User: The target is a bacterial DUF4325 domain-containing protein.

Target sequence: MVIKITDHVTRCHTNNDGEKIFNLIKPLIDKGNKVELSFNGIDSITSSFVNSAFIELLQYFEFSHIRSRLNFISTNKSINQIIRKRFKFETEDRQKLELREAI

Starting nanobody: QVQLVESGGGLVQAGGSLRLSCAASGSTSNTRLMGWYRQAPGKQRELVATISTTGSIYYADSVKGRFTISRDNAKNTVYLQMNSLKPEDTAVYYCRHRTRVGLGFIDYWGQGTQVTVSS

This is the structural model for those sequences.
Amino acid sequence: MVIKITDHVTRCHTNNDGEKIFNLIKPLIDKGNKVELSFNGIDSITSSFVNSAFIELLQYFEFSHIRSRLNFISTNKSINQIIRKRFKFETEDRQKLELREAI
Amino acid sequence: QVQLVESGGGLVQAGGSLRLSCAASGSTSNTRLMGWYRQAPGKQRELVATISTTGSIYYADSVKGRFTISRDNAKNTVYLQMNSLKPEDTAVYYCRHRTRVGLGFIDYWGQGTQVTVSS
């Protein structure tokens, strides 16, 4: 199933923009659907958008589950880098920091 | 600040069943995702199943149709019903709770329970 982001938001800048995308994709992942999310017409995104649209999925799904169901298409290098860095931090780097602070 | 205690492991013959339990205590109100992982000797820890507080369930392909994850919210307990067990299911099974911390999370792990499936 392909979802075109520009059918739902005009830009990917705010937490509200991301929440709209989250509310579309989370139920589909729950059902076990594969989702292709198209960034066609989007040149740049923010961490605020990524946090509310995609990072929030980690509260409900293991990262391997997300990766098996969600694919990003029509992206660019900047979009891929922001998404990759945010997921890497939350799945790998944050846990290391929190463990050190607990000691 | 979450403590997890697994129980229900043991020795069982191939084709048999076991039911694992994971009871959580402490500050559990921010836990959104719970699950089971397993690790056989000499292998990497692998995901078995997860369940979220909204009821989203995921199974690894190797256990689909044989294992069932469920939860009791009132008791803060997650279960893994393991049916049609195979020798390759032999592992230490770990409970994991994912707890929200701001925009991210911390994972809490139990100490593990041994499951041994004899042929």

Advisor: Every structure and outcome here is computed, with designs scored at the interface rather than measured.

User: Numbering each chain sequentially, what does R32V do in the nanobody's CDR1?

Advisor: Arg32 rests against the target's Gln59. The substitution is predicted to be neutral, so the parent sequence stays. Valine keeps that contact, which suggests it needs no positive charge.

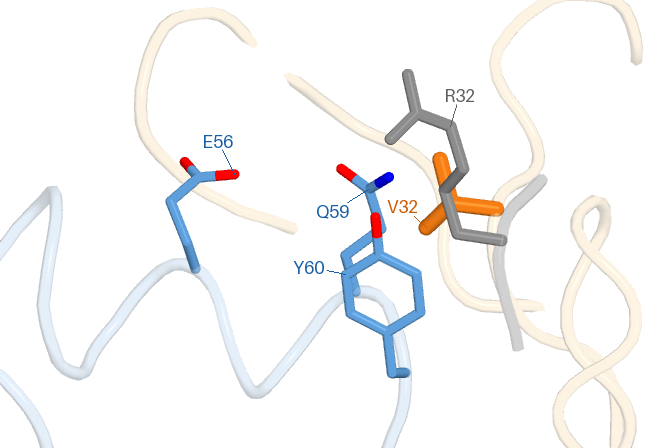
R32V is shown near Glu56, Gln59 and Tyr60, with the old side chain gray, the new one orange and target residues blue. Here and below, any dashes link polar atoms that lie close in one sampled model; the text counts only contacts that most of the models share.

User: What about Y58A/G104S?

Advisor: Tyr58 in CDR2 lies against target His65, and the backbone of Gly104 in CDR3 hydrogen-bonds to target Gln59. The pair scores level with the parent sequence and is not kept. Alanine still touches His65, while serine bonds to target Glu90 instead, perhaps an even trade.

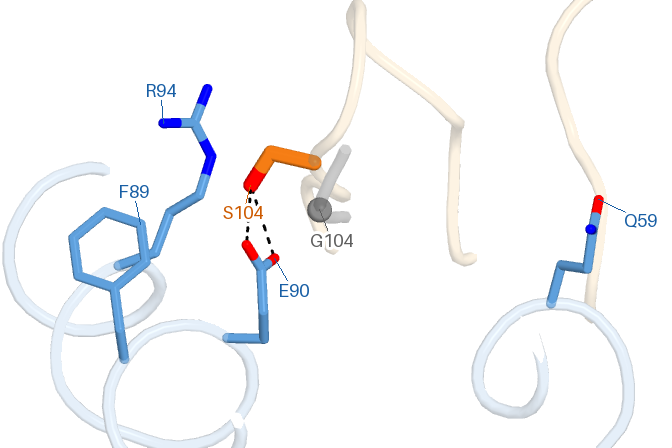
G104S is shown with target Gln59, Glu90 and Arg94.

User: And G104Q?

Advisor: This replaces the same glycine, bonded to target Gln59. It is predicted to be harmless but is not adopted. Glutamine loses the bond and only grazes target Arg94, so that bond seems dispensable.

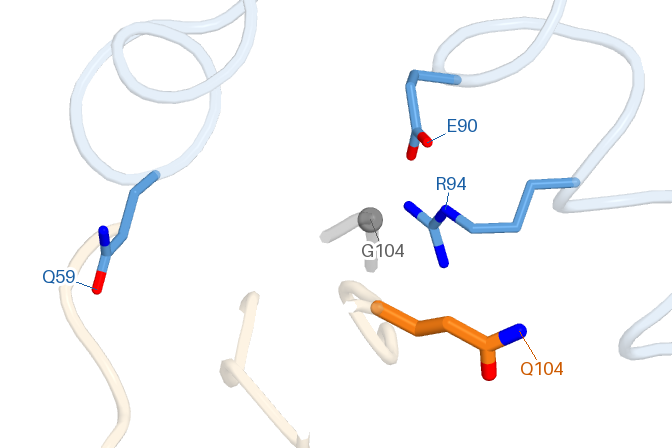
G104Q appears beside target Gln59, Glu90 and Arg94.

User: How does R100Q/G104S fare?

Advisor: Arg100 in CDR3 forms a salt bridge with target Glu56 and, like Gly104, contacts target Gln59. Predicted affinity is far lower, and the nanobody cannot be placed reliably. Ser104 is tolerated in round two, so the lost salt bridge is the likelier cause.

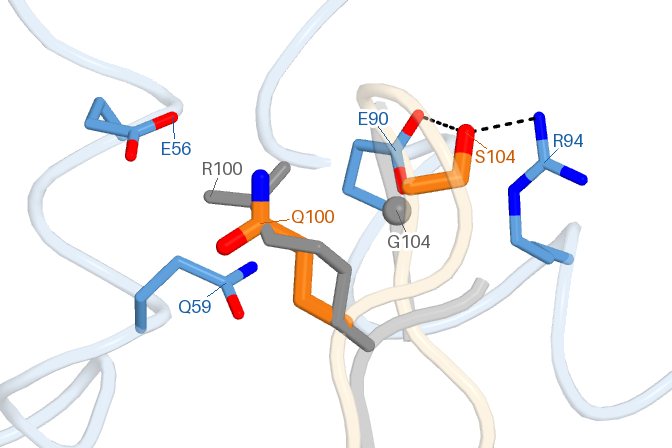
R100Q/G104S is shown with target Glu56, Gln59 and Glu90.

User: What happens with R32I/R100T?

Advisor: Both arginines touch target Gln59, and Arg100 pairs with target Glu56. The variant scores far below the parent sequence, with no dependable binding position. Since valine is tolerated at 32, suspicion again falls on losing Arg100, though this round does not isolate it.

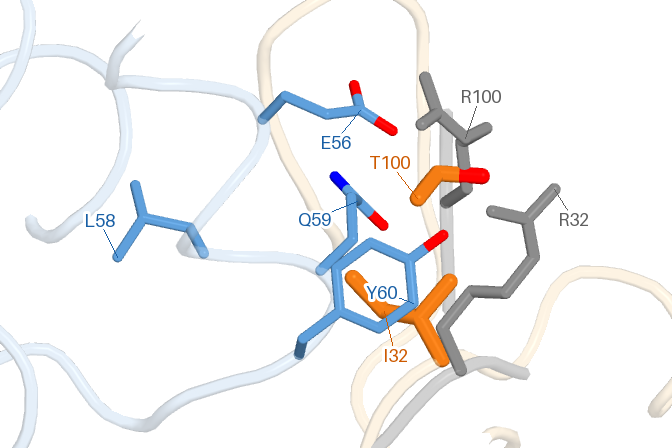
R32I/R100T is overlaid on the parent's pose near target Glu56, Gln59 and Tyr60.

User: What does D107L do in CDR3?

Advisor: Asp107 only brushes target Gln95. The change is predicted to be neutral and is left behind. Leucine lies against Gln95 and forms a backbone hydrogen bond with it, so added contacts need not bring a gain.

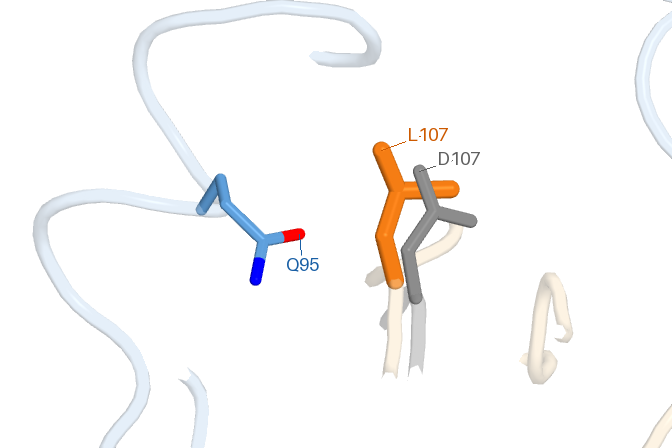
D107L is shown beside target Gln95.

User: And R98L, in the same loop?

Advisor: Arg98 makes a salt bridge with target Glu62. The substitution is predicted to be beneficial and enters the parent sequence. Leucine settles against target Leu58, binder Phe105 gains a backbone hydrogen bond to target Glu90, and binder Ile106 reaches target Arg94. These contacts may outweigh the loss of both this salt bridge and the one from binder Arg96 to Glu62.

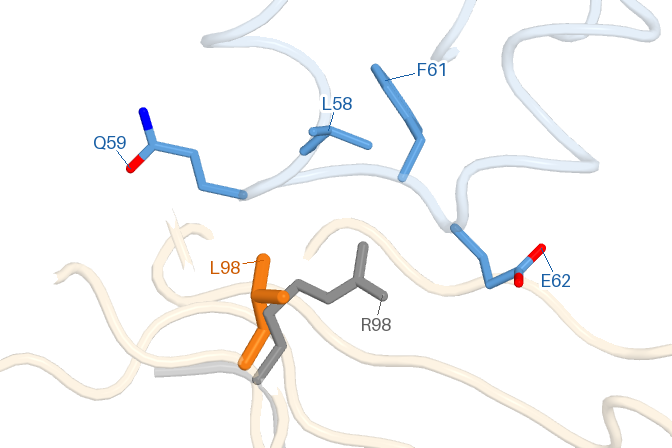
R98L appears with target Leu58, Phe61 and Glu62.

User: What comes of L103E?

Advisor: Leu103 in CDR3 makes only glancing contact with target Glu56. Glutamate is predicted to be strongly deleterious, and no reliable complex emerges. Repulsion from that acidic neighbor is a plausible reason.

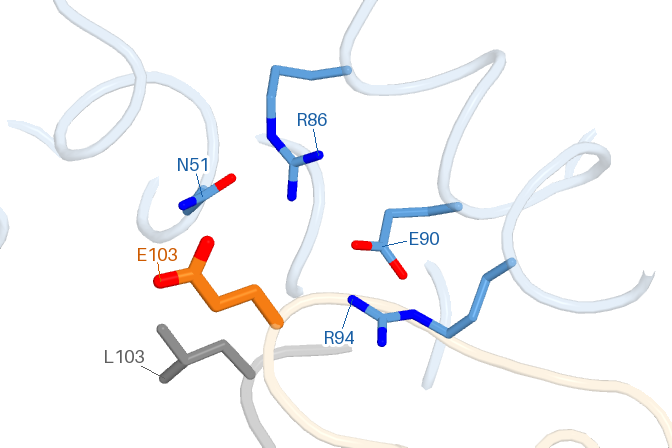
L103E is overlaid on the parent's pose near target Asn51, Arg86 and Glu90.

User: How about T31S/L98R?

Advisor: Thr31 in CDR1 has no consistent target contact, and Leu98 touches target Leu58. The pair scores above the parent sequence and replaces it. Arg98 and binder Arg96 regain their salt bridges to target Glu62, and Arg98 also hydrogen-bonds to the backbone of target Leu58 and Phe61. This design differs from the start only by T31S, which points to a role for serine. Ser31 has no steady contact either, so it may act indirectly through loop shape.

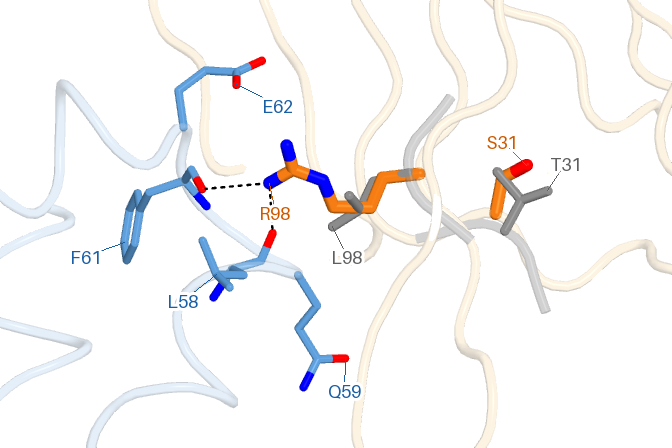
T31S/L98R is shown with target Leu58, Phe61 and Glu62.

User: What does L103V/I106L do?

Advisor: In CDR3, Leu103 now skims target Asn51, Ile55 and Glu56, while Ile106 lies against target Gln95 and Glu98. Predicted affinity is higher, and both substitutions are carried forward. Val103 sits against Asn51, Leu106 keeps both of isoleucine's partners, and binder Asp107 gains packing with Gln95. The reshaped nonpolar side chains may seat the loop better, though neither can be credited alone.

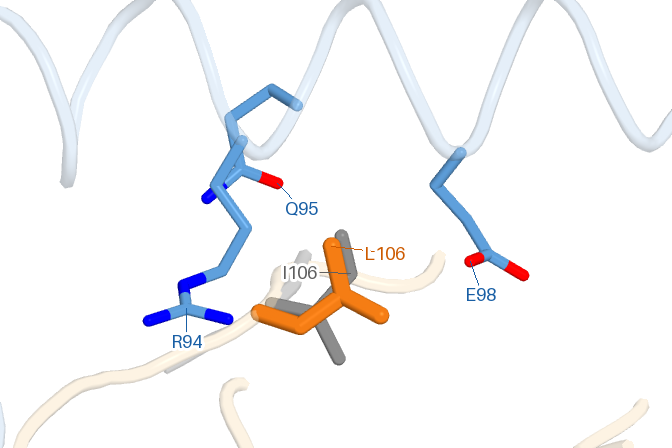
I106L appears beside target Arg94, Gln95 and Glu98.

User: And R100Q/D107F?

Advisor: Arg100 pairs with target Glu56, and Asp107 meets target Gln95 through packing and a backbone hydrogen bond. The combination is predicted to be harmful. Phe107 preserves those contacts, but Gln100 loses the salt bridge and scarcely reaches target Gln59. Binder Arg98 also loses its bonds to the target backbone. This again suggests that Arg100 matters, although Phe107 may contribute.

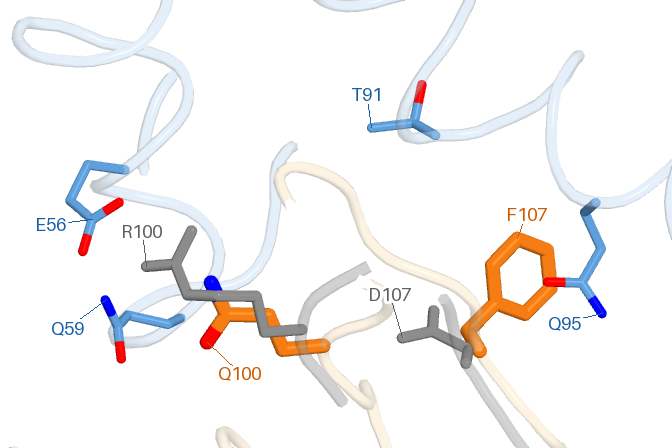
R100Q/D107F is shown with target Glu56, Gln59 and Gln95.

User: What about L33R/L106K?

Advisor: Leu33 in CDR1 nestles against target Tyr60 and Phe61, and Leu106 against target Gln95 and Glu98. The variant scores far below the parent sequence. Arg33 keeps both aromatic contacts, bonds to the Phe61 backbone and adds a salt bridge to target Glu62, while Lys106 retains only Glu98. Binder Arg98 loses its own bond to Phe61. Partly burying two charges may cost more than the new bonds return.

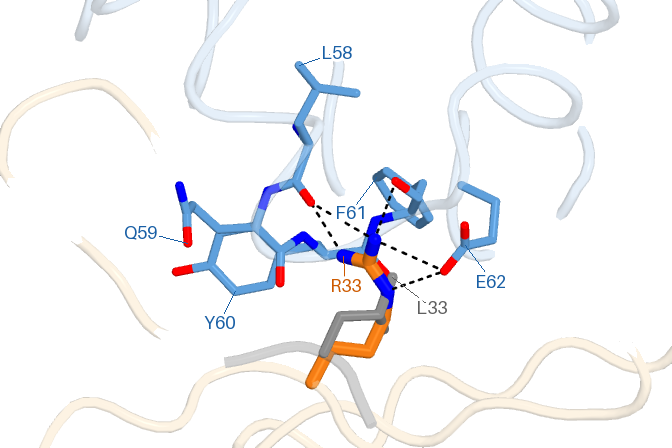
L33R appears with target Tyr60, Phe61 and Glu62.

User: How does R32A/D107N compare?

Advisor: Arg32 touches target Gln59, and Asp107 touches target Gln95. Predicted affinity is much lower. Ala32 still meets Gln59, and Asn107 keeps the backbone hydrogen bond to Gln95 but not the packing. Binder Thr50 also loses contact with target Glu62. These modest changes do not explain so large a drop.

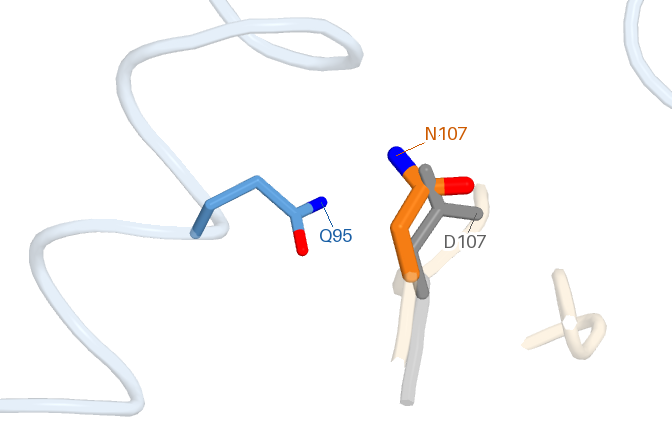
D107N is shown beside target Gln95.

User: What happens with T50V/F105D?

Advisor: Thr50 in CDR2 contacts target Glu62. Phe105 in CDR3 lies across target Ile55, Leu58 and Gln59, with backbone hydrogen bonds to target Glu90 and Gln95. The pair is predicted to be severely deleterious, leaving the binding position uncertain. Aspartate probably suits that largely nonpolar patch poorly, though Val50 may share the blame.

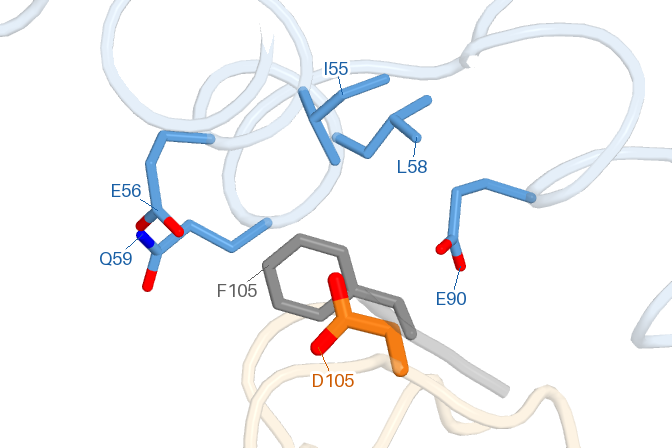
F105D is overlaid on the parent's pose near target Ile55, Leu58 and Gln59.

User: And L33D/T54L?

Advisor: Leu33 contacts target Tyr60 and Phe61, and Thr54 in CDR2 also touches Tyr60. This variant scores far below the parent sequence and has no trustworthy pose. As with Arg33, a charge beside the aromatic rings may be unfavorable, but both rounds include a second substitution.

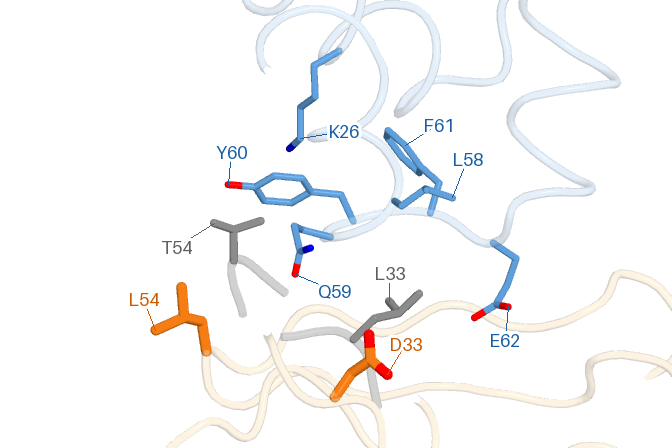
L33D/T54L is shown with target Lys26, Tyr60 and Phe61.

User: What does F105L do?

Advisor: The Phe105 ring covers Ile55, Leu58 and Gln59 on a target helix. Predicted affinity is lower with leucine, so the parent sequence stands. Leucine keeps Leu58 and Gln59 but loses Ile55 and the backbone bond to target Glu90, while binder Val103 leaves target Asn51. The site seems to need the ring's size as well as its nonpolar character.

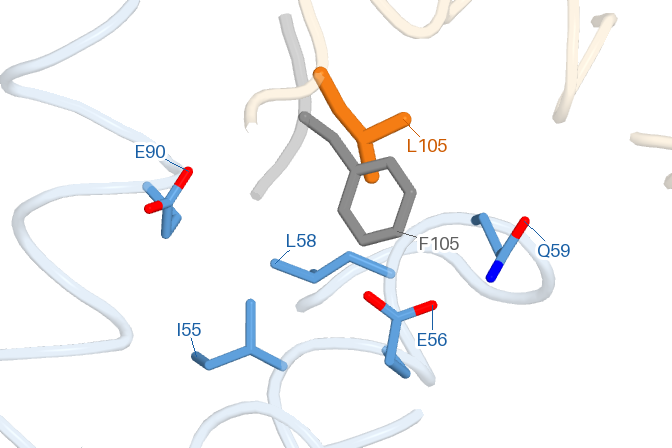
F105L appears with target Ile55, Leu58, Gln59 and Glu90.

User: Which design is best overall?

Advisor: The round ten design, carrying T31S/L103V/I106L, scores far above the start and has a confidently predicted interface.

Its sequence is: QVQLVESGGGLVQAGGSLRLSCAASGSTSNSRLMGWYRQAPGKQRELVATISTTGSIYYADSVKGRFTISRDNAKNTVYLQMNSLKPEDTAVYYCRHRTRVGVGFLDYWGQGTQVTVSS

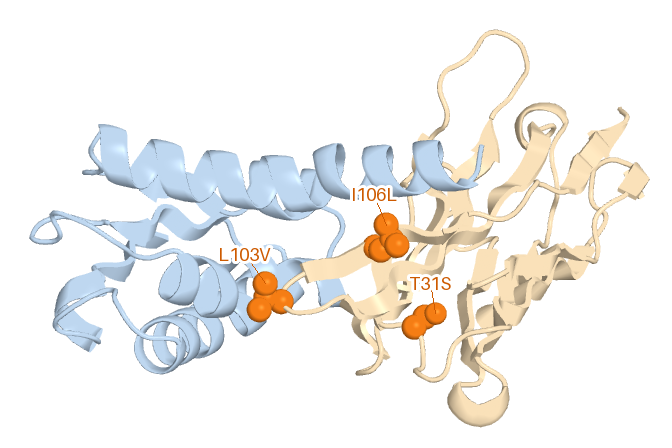
The final complex shows the target in pale blue and the nanobody in pale orange, with the T31S/L103V/I106L side chains as orange spheres.

User: What does this target want from a binder?

Advisor: The predictions favor nonpolar packing flanked by salt bridges. The binder's Phe105 supplies a large aromatic side chain for target Ile55, Leu58 and Gln59, and its Leu33 a nonpolar one for target Tyr60 and Phe61. Binder Arg100 pairs with target Glu56, while binder Arg96 and Arg98 pair with target Glu62, although leucine also serves at 98. In the binder, Val103 and Leu106 are favored together, and Ser31 appears to help indirectly.

The predictions argue against replacing binder Arg100, shrinking Phe105, or putting glutamate at 103. Variants with new charges at binder positions 33, 105 or 106 also fare badly, though that evidence comes from paired substitutions. Binder positions 32, 58, 104 and 107 accept some changes without predicted gain, but the R32A/D107N combination is one to avoid.